Student: A phenylalanine on a helix sits amid the site we are studying, on a plasmid stabilization protein from Methylobacteriaceae. The binder is a nanobody, numbered sequentially along its chain.

The target sequence is: MNKTLVFTSGAGRAFWKLPAEVQETLNQKLFLYGLTGEGDVKRLVGVNALRLRDGEYRIVFEESATALTIVAVGHRRSIYR

The starting nanobody is: QWQLVESGGGLVQAGGSLRLSCTASGFAINLYPMGWYRQTAGNEREWVAFILKNGRTVYADSVKGRFTISRDNAKNTVYLQMNSLKPEDTAVYYCAARVLGSGTENLGNVLYWGQGTPVTVSS

Here is the predicted structure of the unmutated complex.
Amino acid sequence: MNKTLVFTSGAGRAFWKLPAEVQETLNQKLFLYGLTGEGDVKRLVGVNALRLRDGEYRIVFEESATALTIVAVGHRRSIYR
Amino acid sequence: QWQLVESGGGLVQAGGSLRLSCTASGFAINLYPMGWYRQTAGNEREWVAFILKNGRTVYADSVKGRFTISRDNAKNTVYLQMNSLKPEDTAVYYCAARVLGSGTENLGNVLYWGQGTPVTVSS
């Protein structure tokens, strides 16, 4: 399924601060997840959200039929505020 | 300015083969994920295959083992080799580029589409 990536303003700002190569890798992993379900993804307990892991980086997102909504992006030590 | 032109569609009997081509202008195909979608009347477009920037390929379950996506960067062309065709492969096939959008609110899900090339597989 072709799903649109949507960033909240806070998640978008965090994403743009990442090194360019990390941005590219995370963007590609989100694309693959939207197409095939491939990826290191777990559903978070107690909330309607999922977490994609890429090395030391994490993306927290919500999934609908048409979109992945990115609500947090960051290093694993700092993403949970 | 960005343009994708598909070709190679046609009528073919079940079990046959076709090779689709998609020639791009205005950008280099190796800088973006490039892929194929198909659409039957009254249905949403469904993805078929993609080739990623690094050359990795991915396929929908319905075509694995029968279809092969490839590219020729020198000709700026993406190919879809379709073997062992079935009547259910009948569709209009669209070439697509997944391109990062501009601006802080949209990080890149803009697809550019070609005009489509029809494929009919008769039994």

How do they meet?

Tutor: That phenylalanine is target F31, surrounded by binder P33 in CDR1, F50 and L52 in CDR2, and R98 in CDR3. Further along, CDR3 lies against the target strand running from T4 to F7. Every structure and outcome we discuss is a computed prediction, untested by experiment.

Student: Binder N109, in CDR3, rests against target T4 and L5 and hydrogen-bonds to the L5 backbone. What does N109S do to affinity?

Tutor: It raises predicted affinity and is carried forward. Serine keeps the L5 contacts and adds a backbone-to-backbone hydrogen bond there, perhaps because a shorter side chain lets the chains draw closer. Binder R98 also gains a hydrogen bond to target N27, and binder L100 reaches target F15.

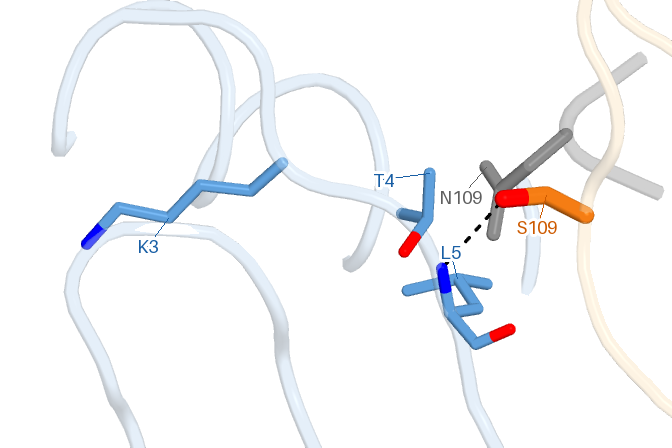
N109S beside target K3, T4 and L5, with the old side chain gray, the new one orange and target residues blue. Only one of the repeated predictions is pictured each time, with dashes for its possible hydrogen bonds; the text follows the consensus of the predictions, so the two can differ.

Student: Binder N54, in CDR2, grazes target Q28, while R98 contacts target N27 and F31. How would you categorise N54R with R98K?

Tutor: Strongly affinity-reducing in the prediction, with no reliable binding arrangement. Lysine keeps the charge but lacks arginine's flat, hydrogen-bonding tip, which may matter, though either mutation could be responsible.

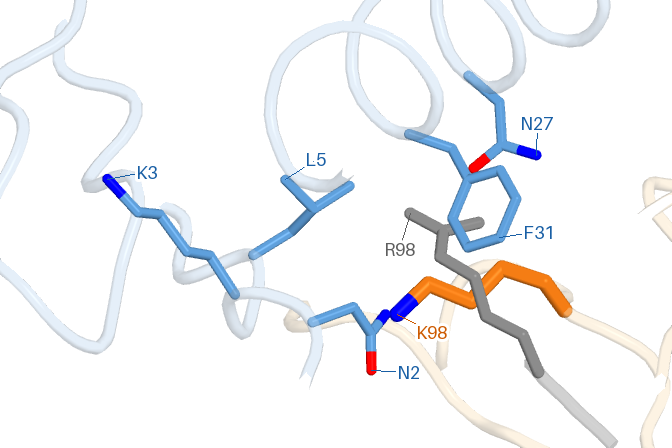
R98K with target N2, K3, L5, N27 and F31.

Student: Binder V58, in CDR2, touches target L32, R98 meets target N27 and F31, and S109 pairs with target L5. What do V58K, R98W and S109N do to the strength of the complex?

Tutor: They are predicted to weaken it greatly, and the nanobody's placement becomes uncertain. Undoing the helpful serine probably contributes, but the three effects cannot be separated.

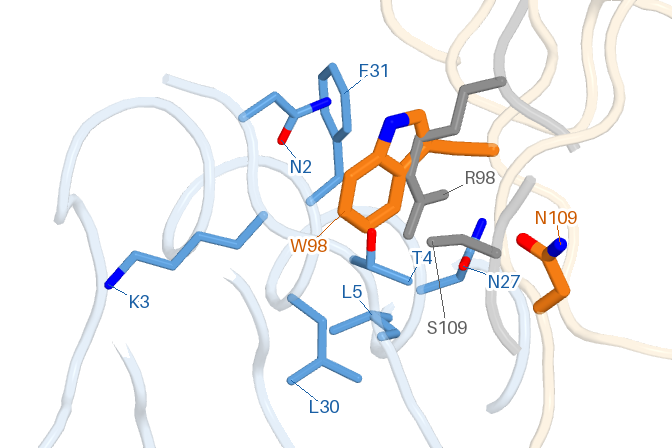
R98W and S109N near target residues including L5, N27 and F31.

Student: Binder L52 nestles among target Q28, F31 and L32. Is L52T tolerated without loss of affinity?

Tutor: No, predicted affinity falls sharply, and no dependable pose remains. Threonine is shorter and more polar, so it probably cannot fill this largely greasy patch.

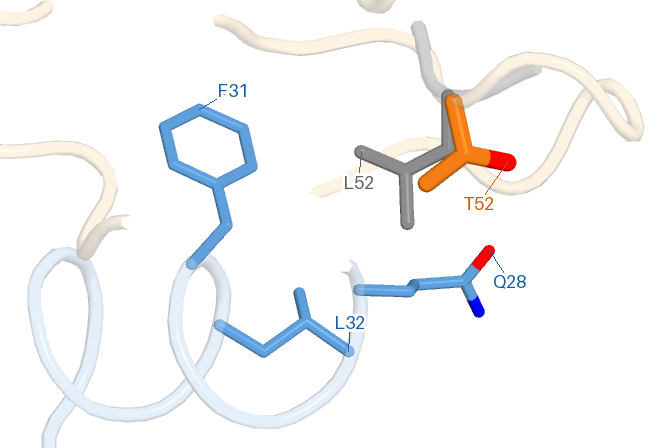
L52T laid onto the earlier pose, with target Q28, F31 and L32.

Student: Binder K53, in CDR2, forms a salt bridge with target E24, and R98 spans target N27 and F31. What do K53F and R98I do to affinity?

Tutor: They lower predicted affinity severely. There is no trustworthy structure to inspect, but neither hydrophobic replacement can supply the old salt bridge or side-chain hydrogen bond, which is a plausible cause.

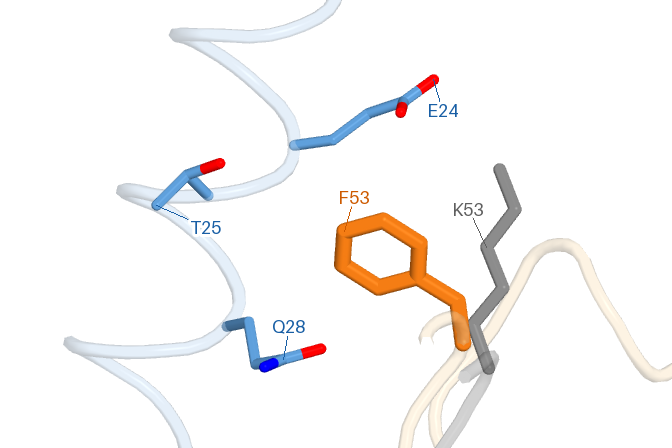
K53F beside target E24, T25 and Q28.

Student: Binder L52 sits against target Q28, F31 and L32, N54 skims target Q28, and S109 bonds to target L5. Which category fits L52I, N54D and S109A together?

Tutor: Affinity-reducing, by a large predicted margin, with the binding geometry unresolved. Isoleucine branches differently, aspartate adds a negative charge and alanine lacks serine's hydroxyl; any of these might hurt.

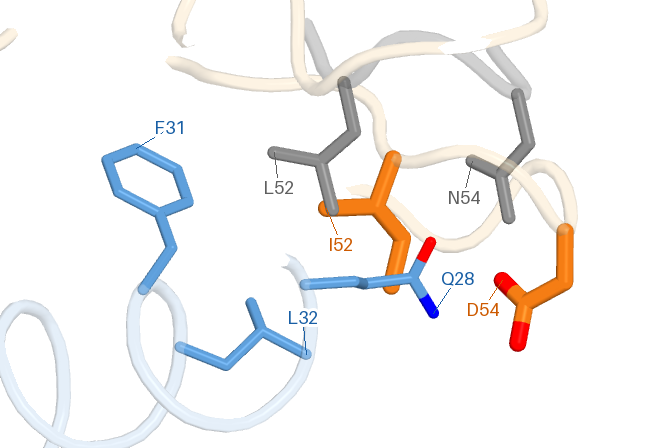
L52I and N54D with target Q28, F31 and L32.

Student: Binder F50 lies against target F31 and L35. What does F50Y do to the complex?

Tutor: It greatly weakens the modelled complex. Tyrosine touches the same residues, and binder T104 gains contact with target W16. However, binder S109 loses its backbone pairing and packing with target L5, and binder L100 leaves target F15. The added hydroxyl may suit this hydrophobic spot poorly, with effects reaching CDR3.

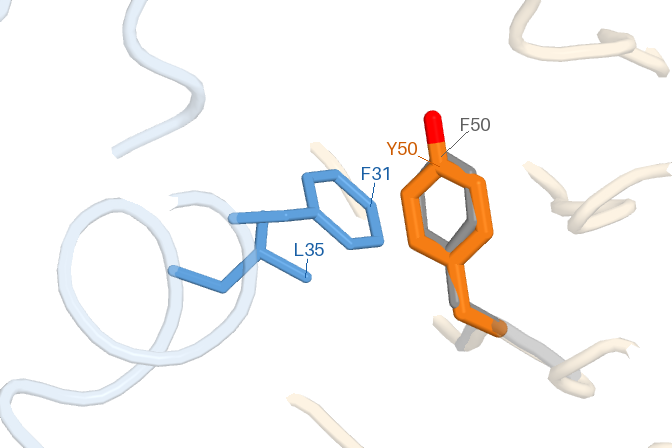
F50Y against target F31 and L35.

Student: In CDR3, binder G108 only brushes target L5, V6 and F7, and L111 hardly reaches target N2. Are G108R and L111H tolerated?

Tutor: Yes, and predicted affinity even improves greatly, so both enter the best design so far. Binder R108 packs against target V6 and L107 against target F15, although binder V58 eases off target L32. Binder H111 remains marginal, so giving position 108 a side chain is the likelier explanation, though this variant does not isolate it.

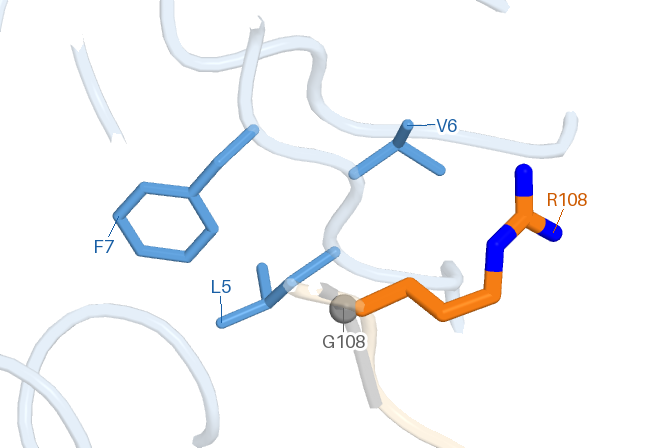
G108R alongside target L5, V6 and F7.

Student: Binder P33 touches target F31, N106 in CDR3 hydrogen-bonds to the backbone of target F7, and H111 grazes target N2. What do P33Y, N106R and H111L do to affinity?

Tutor: They raise it in the prediction, and all three are kept. Binder Y33 packs against target E24, Q28 and F31 and hydrogen-bonds to E24, N27 and the Q28 backbone. Binder R106 now rests on target T8, while L111 stays peripheral. Tyrosine seems well matched to a helix face mixing aromatic and polar groups, but the credit may be shared.

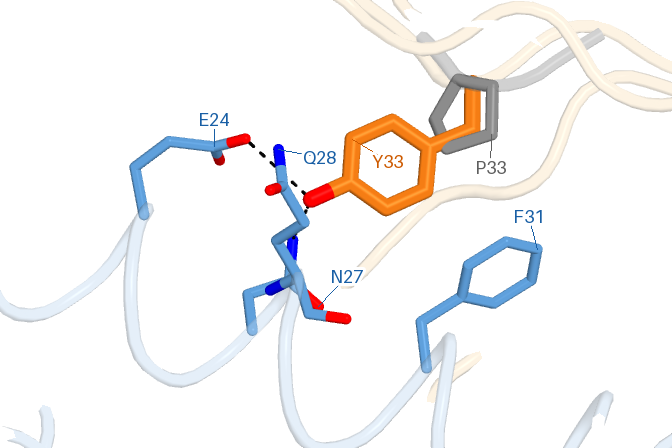
P33Y with target E24, N27, Q28 and F31.

Student: Binder L52 still fits among target Q28, F31 and L32. How would you categorise L52Y?

Tutor: As heavily affinity-reducing in the model. The nanobody shifts and the tyrosine finds no stable contact. Binder Y33, F50 and K53 lose their packing against target Q28, L35 and E24, respectively. The ring is probably too bulky for leucine's space.

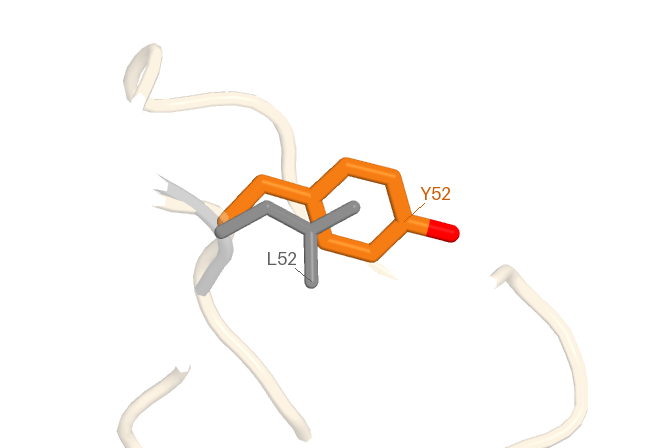
L52Y with the old binder laid onto the new pose and no target residue near enough to draw.

Student: Binder Y33 engages target E24, N27, Q28 and F31. What does Y33R do to the strength of the complex?

Tutor: It is predicted to weaken it drastically, leaving no convincing pose. Arginine could in principle pair with target E24, but its flexible, charged chain seems a poor substitute for a ring here.

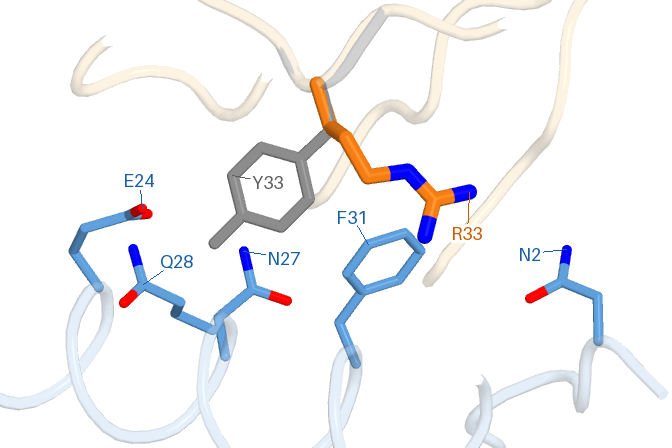
Y33R laid onto the earlier pose, with target N2, E24, N27, Q28 and F31.

Student: Binder L52 covers target Q28, F31 and L32, while S109 pairs with target L5. Are L52S and S109F tolerated?

Tutor: No, much of the predicted affinity is lost, and the binder cannot be placed with confidence. Serine may underfill the helix patch, phenylalanine may crowd the strand, or both.

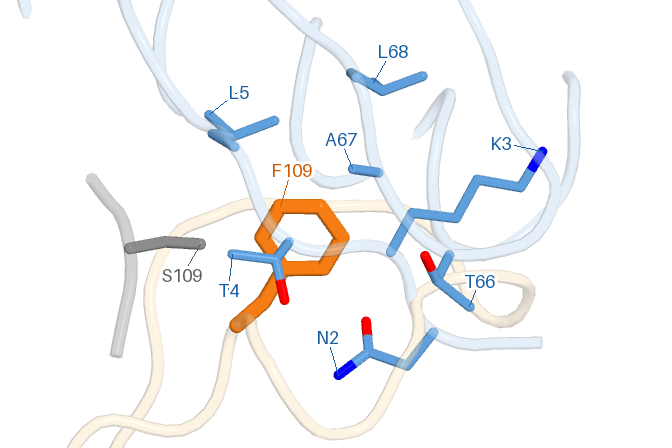
S109F laid onto the earlier pose, with target N2 to L5 and T66 to L68.

Student: Binder Y33 has both packing and hydrogen bonds along the target helix from E24 to F31. What does Y33V do to affinity?

Tutor: It lowers predicted affinity. Valine retains only the contact with target F31. Since this mutation comes alone, it suggests that tyrosine's reach to target E24, N27 and Q28 is worth having.

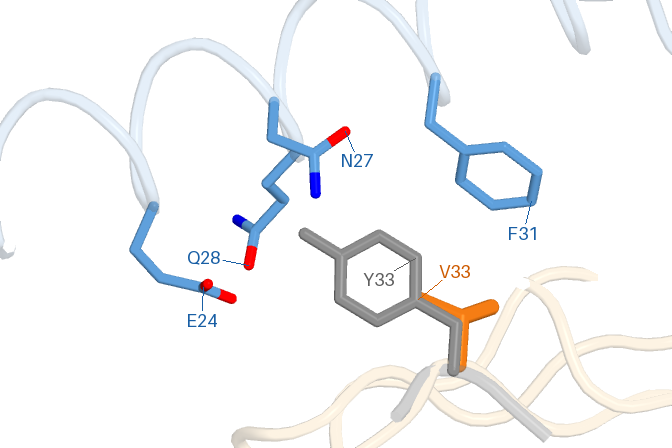
Y33V facing target E24, N27, Q28 and F31.

Student: Binder Y33 and R98 share target N27 and F31, with Y33 also reaching target E24 and Q28. Where would you class Y33L with R98Y?

Tutor: As affinity-reducing, by prediction. Binder L33 touches only target F31, while Y98 keeps the hydrogen bond to target N27 and packs against N27 and F31. Binder L100 gains target F7, but L52, K53 and L107 lose packing with target F31, E24 and W16, respectively. A tyrosine at 98 apparently does not make up for losing the one at 33.

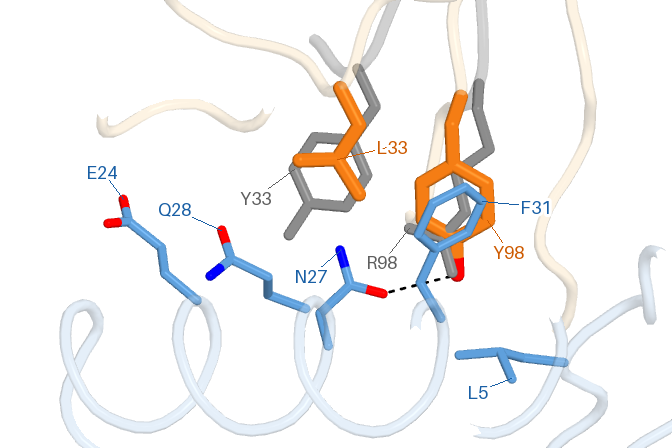
Y33L and R98Y with target L5, E24, N27, Q28 and F31.

Student: Binder R108 leans on target V6, and S109 both packs and bonds with target L5. What do R108I and S109G do to the complex?

Tutor: They weaken the predicted complex. Isoleucine still covers target V6. Glycine keeps the backbone pairing with target L5 but loses serine's other hydrogen bond and its packing, making it the likelier cause.

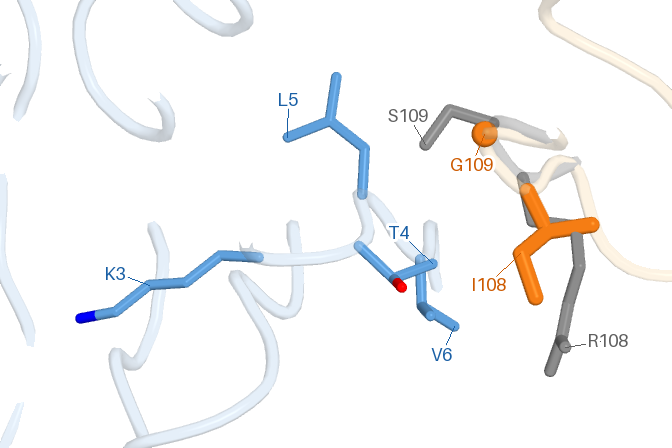
S109G and R108I along target K3, T4, L5 and V6.

Student: Binder F50 contacts target F31 and L35, V58 lightly brushes target L32 and L35, and L100 in CDR3 meets target F15 and N27. Are F50L, V58Y and L100W tolerated?

Tutor: No, computed affinity drops steeply and the nanobody repositions. Binder L50 scarcely reaches the helix, Y58 meets target L32, T36 and E38, and W100 moves to target Q28 and F31. New polar contacts appear, including a salt bridge from binder K64 to target E38, but binder Y33 loses its hydrogen bonds to target E24 and N27. The gains seemingly cannot repay the disruption at the centre.

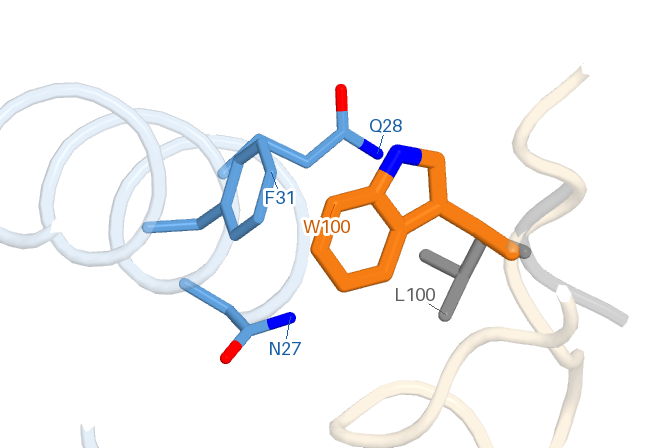
L100W with target N27, Q28 and F31, the old binder laid onto the new pose.

Student: Binder V58 is only just within reach of target L32 and L35. What does V58I do to affinity?

Tutor: Nothing meaningful; predicted affinity holds steady, and valine stays. The longer isoleucine does pack against target L32, but that contact appears to add little.

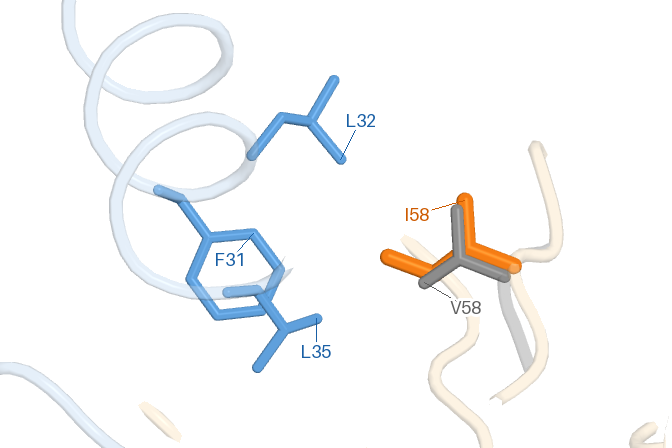
V58I near target F31, L32 and L35.

Student: Binder Y33 spans target E24 to F31, and R108 touches target V6. Binder L107, in CDR3, pairs backbones with target F7 and packs against F7, F15 and W16. How do you categorise Y33P, L107A and R108S?

Tutor: Strongly affinity-reducing, as modelled. Proline keeps only target F31. Alanine retains target F7 and W16 but loses F15, serine still touches target V6, and binder S102 gains target W16. Thinning the contacts in two regions at once probably explains the large loss.

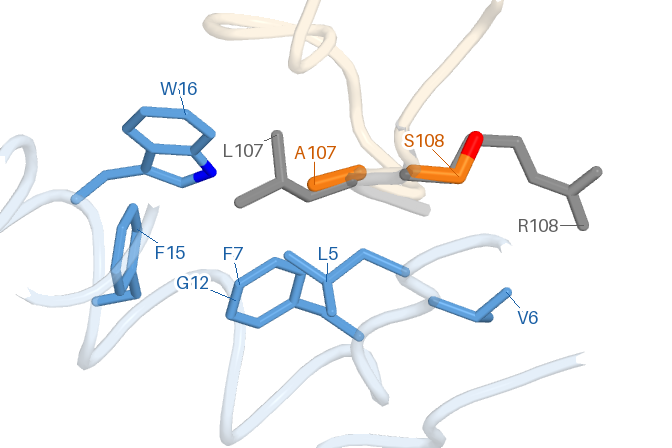
L107A and R108S with target L5, V6, F7, G12, F15 and W16.

Student: Binder R108 lies over target V6. What does R108I alone do to the strength of the complex?

Tutor: Nothing notable is predicted, so arginine stays. Isoleucine packs against target V6 too, suggesting that packing matters more than charge here. It also points to S109G as the source of the loss when those two mutations are combined.

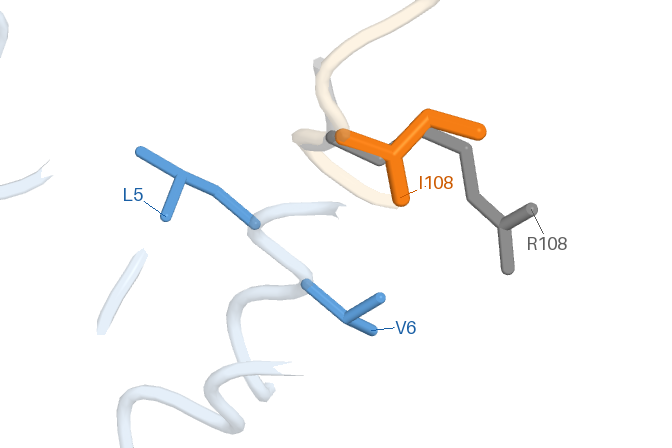
R108I beside target L5 and V6.

Student: Which design comes out best overall?

Tutor: The one carrying P33Y, N106R, G108R and N109S, with position 111 back to leucine. It is predicted to bind far better than the start, and its interface is modelled with confidence.

Its sequence is: QWQLVESGGGLVQAGGSLRLSCTASGFAINLYYMGWYRQTAGNEREWVAFILKNGRTVYADSVKGRFTISRDNAKNTVYLQMNSLKPEDTAVYYCAARVLGSGTERLRSVLYWGQGTPVTVSS

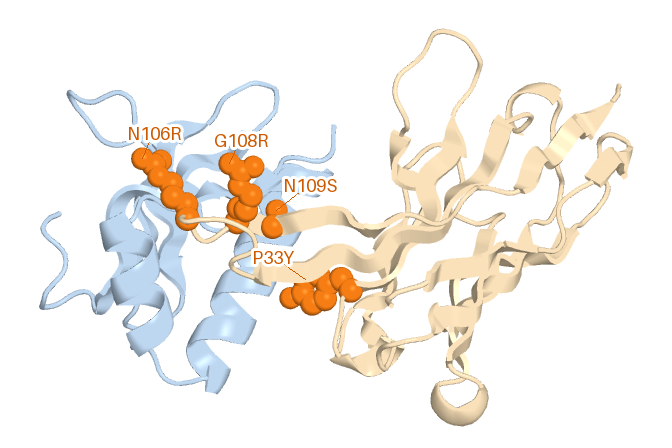
The whole final complex, with the target pale blue, the binder pale orange and side chains that differ from the start as orange spheres.

Student: So what does this target want from a binder?

Tutor: The predictions favor a close fit around target F31. Binder position 33 does best with tyrosine, offering a ring to F31 and hydrogen bonds to its polar neighbours. Position 50 prefers phenylalanine to tyrosine, and 52 prefers leucine to both smaller threonine and larger tyrosine. Binder K53 and R98 supply polar partners for target E24 and N27, and L100 lies against target F15 and N27; all three look worth keeping, though they are only changed in combinations. Framework Y37 touches target N2, and W47 target L35 and T36, but neither is varied.

Along the target strand, the predictions favor backbone pairing from binder 107 and 109, with a small serine at 109 and probably leucine at 107 to reach target F15. Position 108 seems to want a side chain over target V6, with arginine or isoleucine serving, and 58 accepts valine or isoleucine. The changes to avoid are resizing binder L52, adding a hydroxyl to F50, and giving up the hydrogen bonds of Y33 or S109.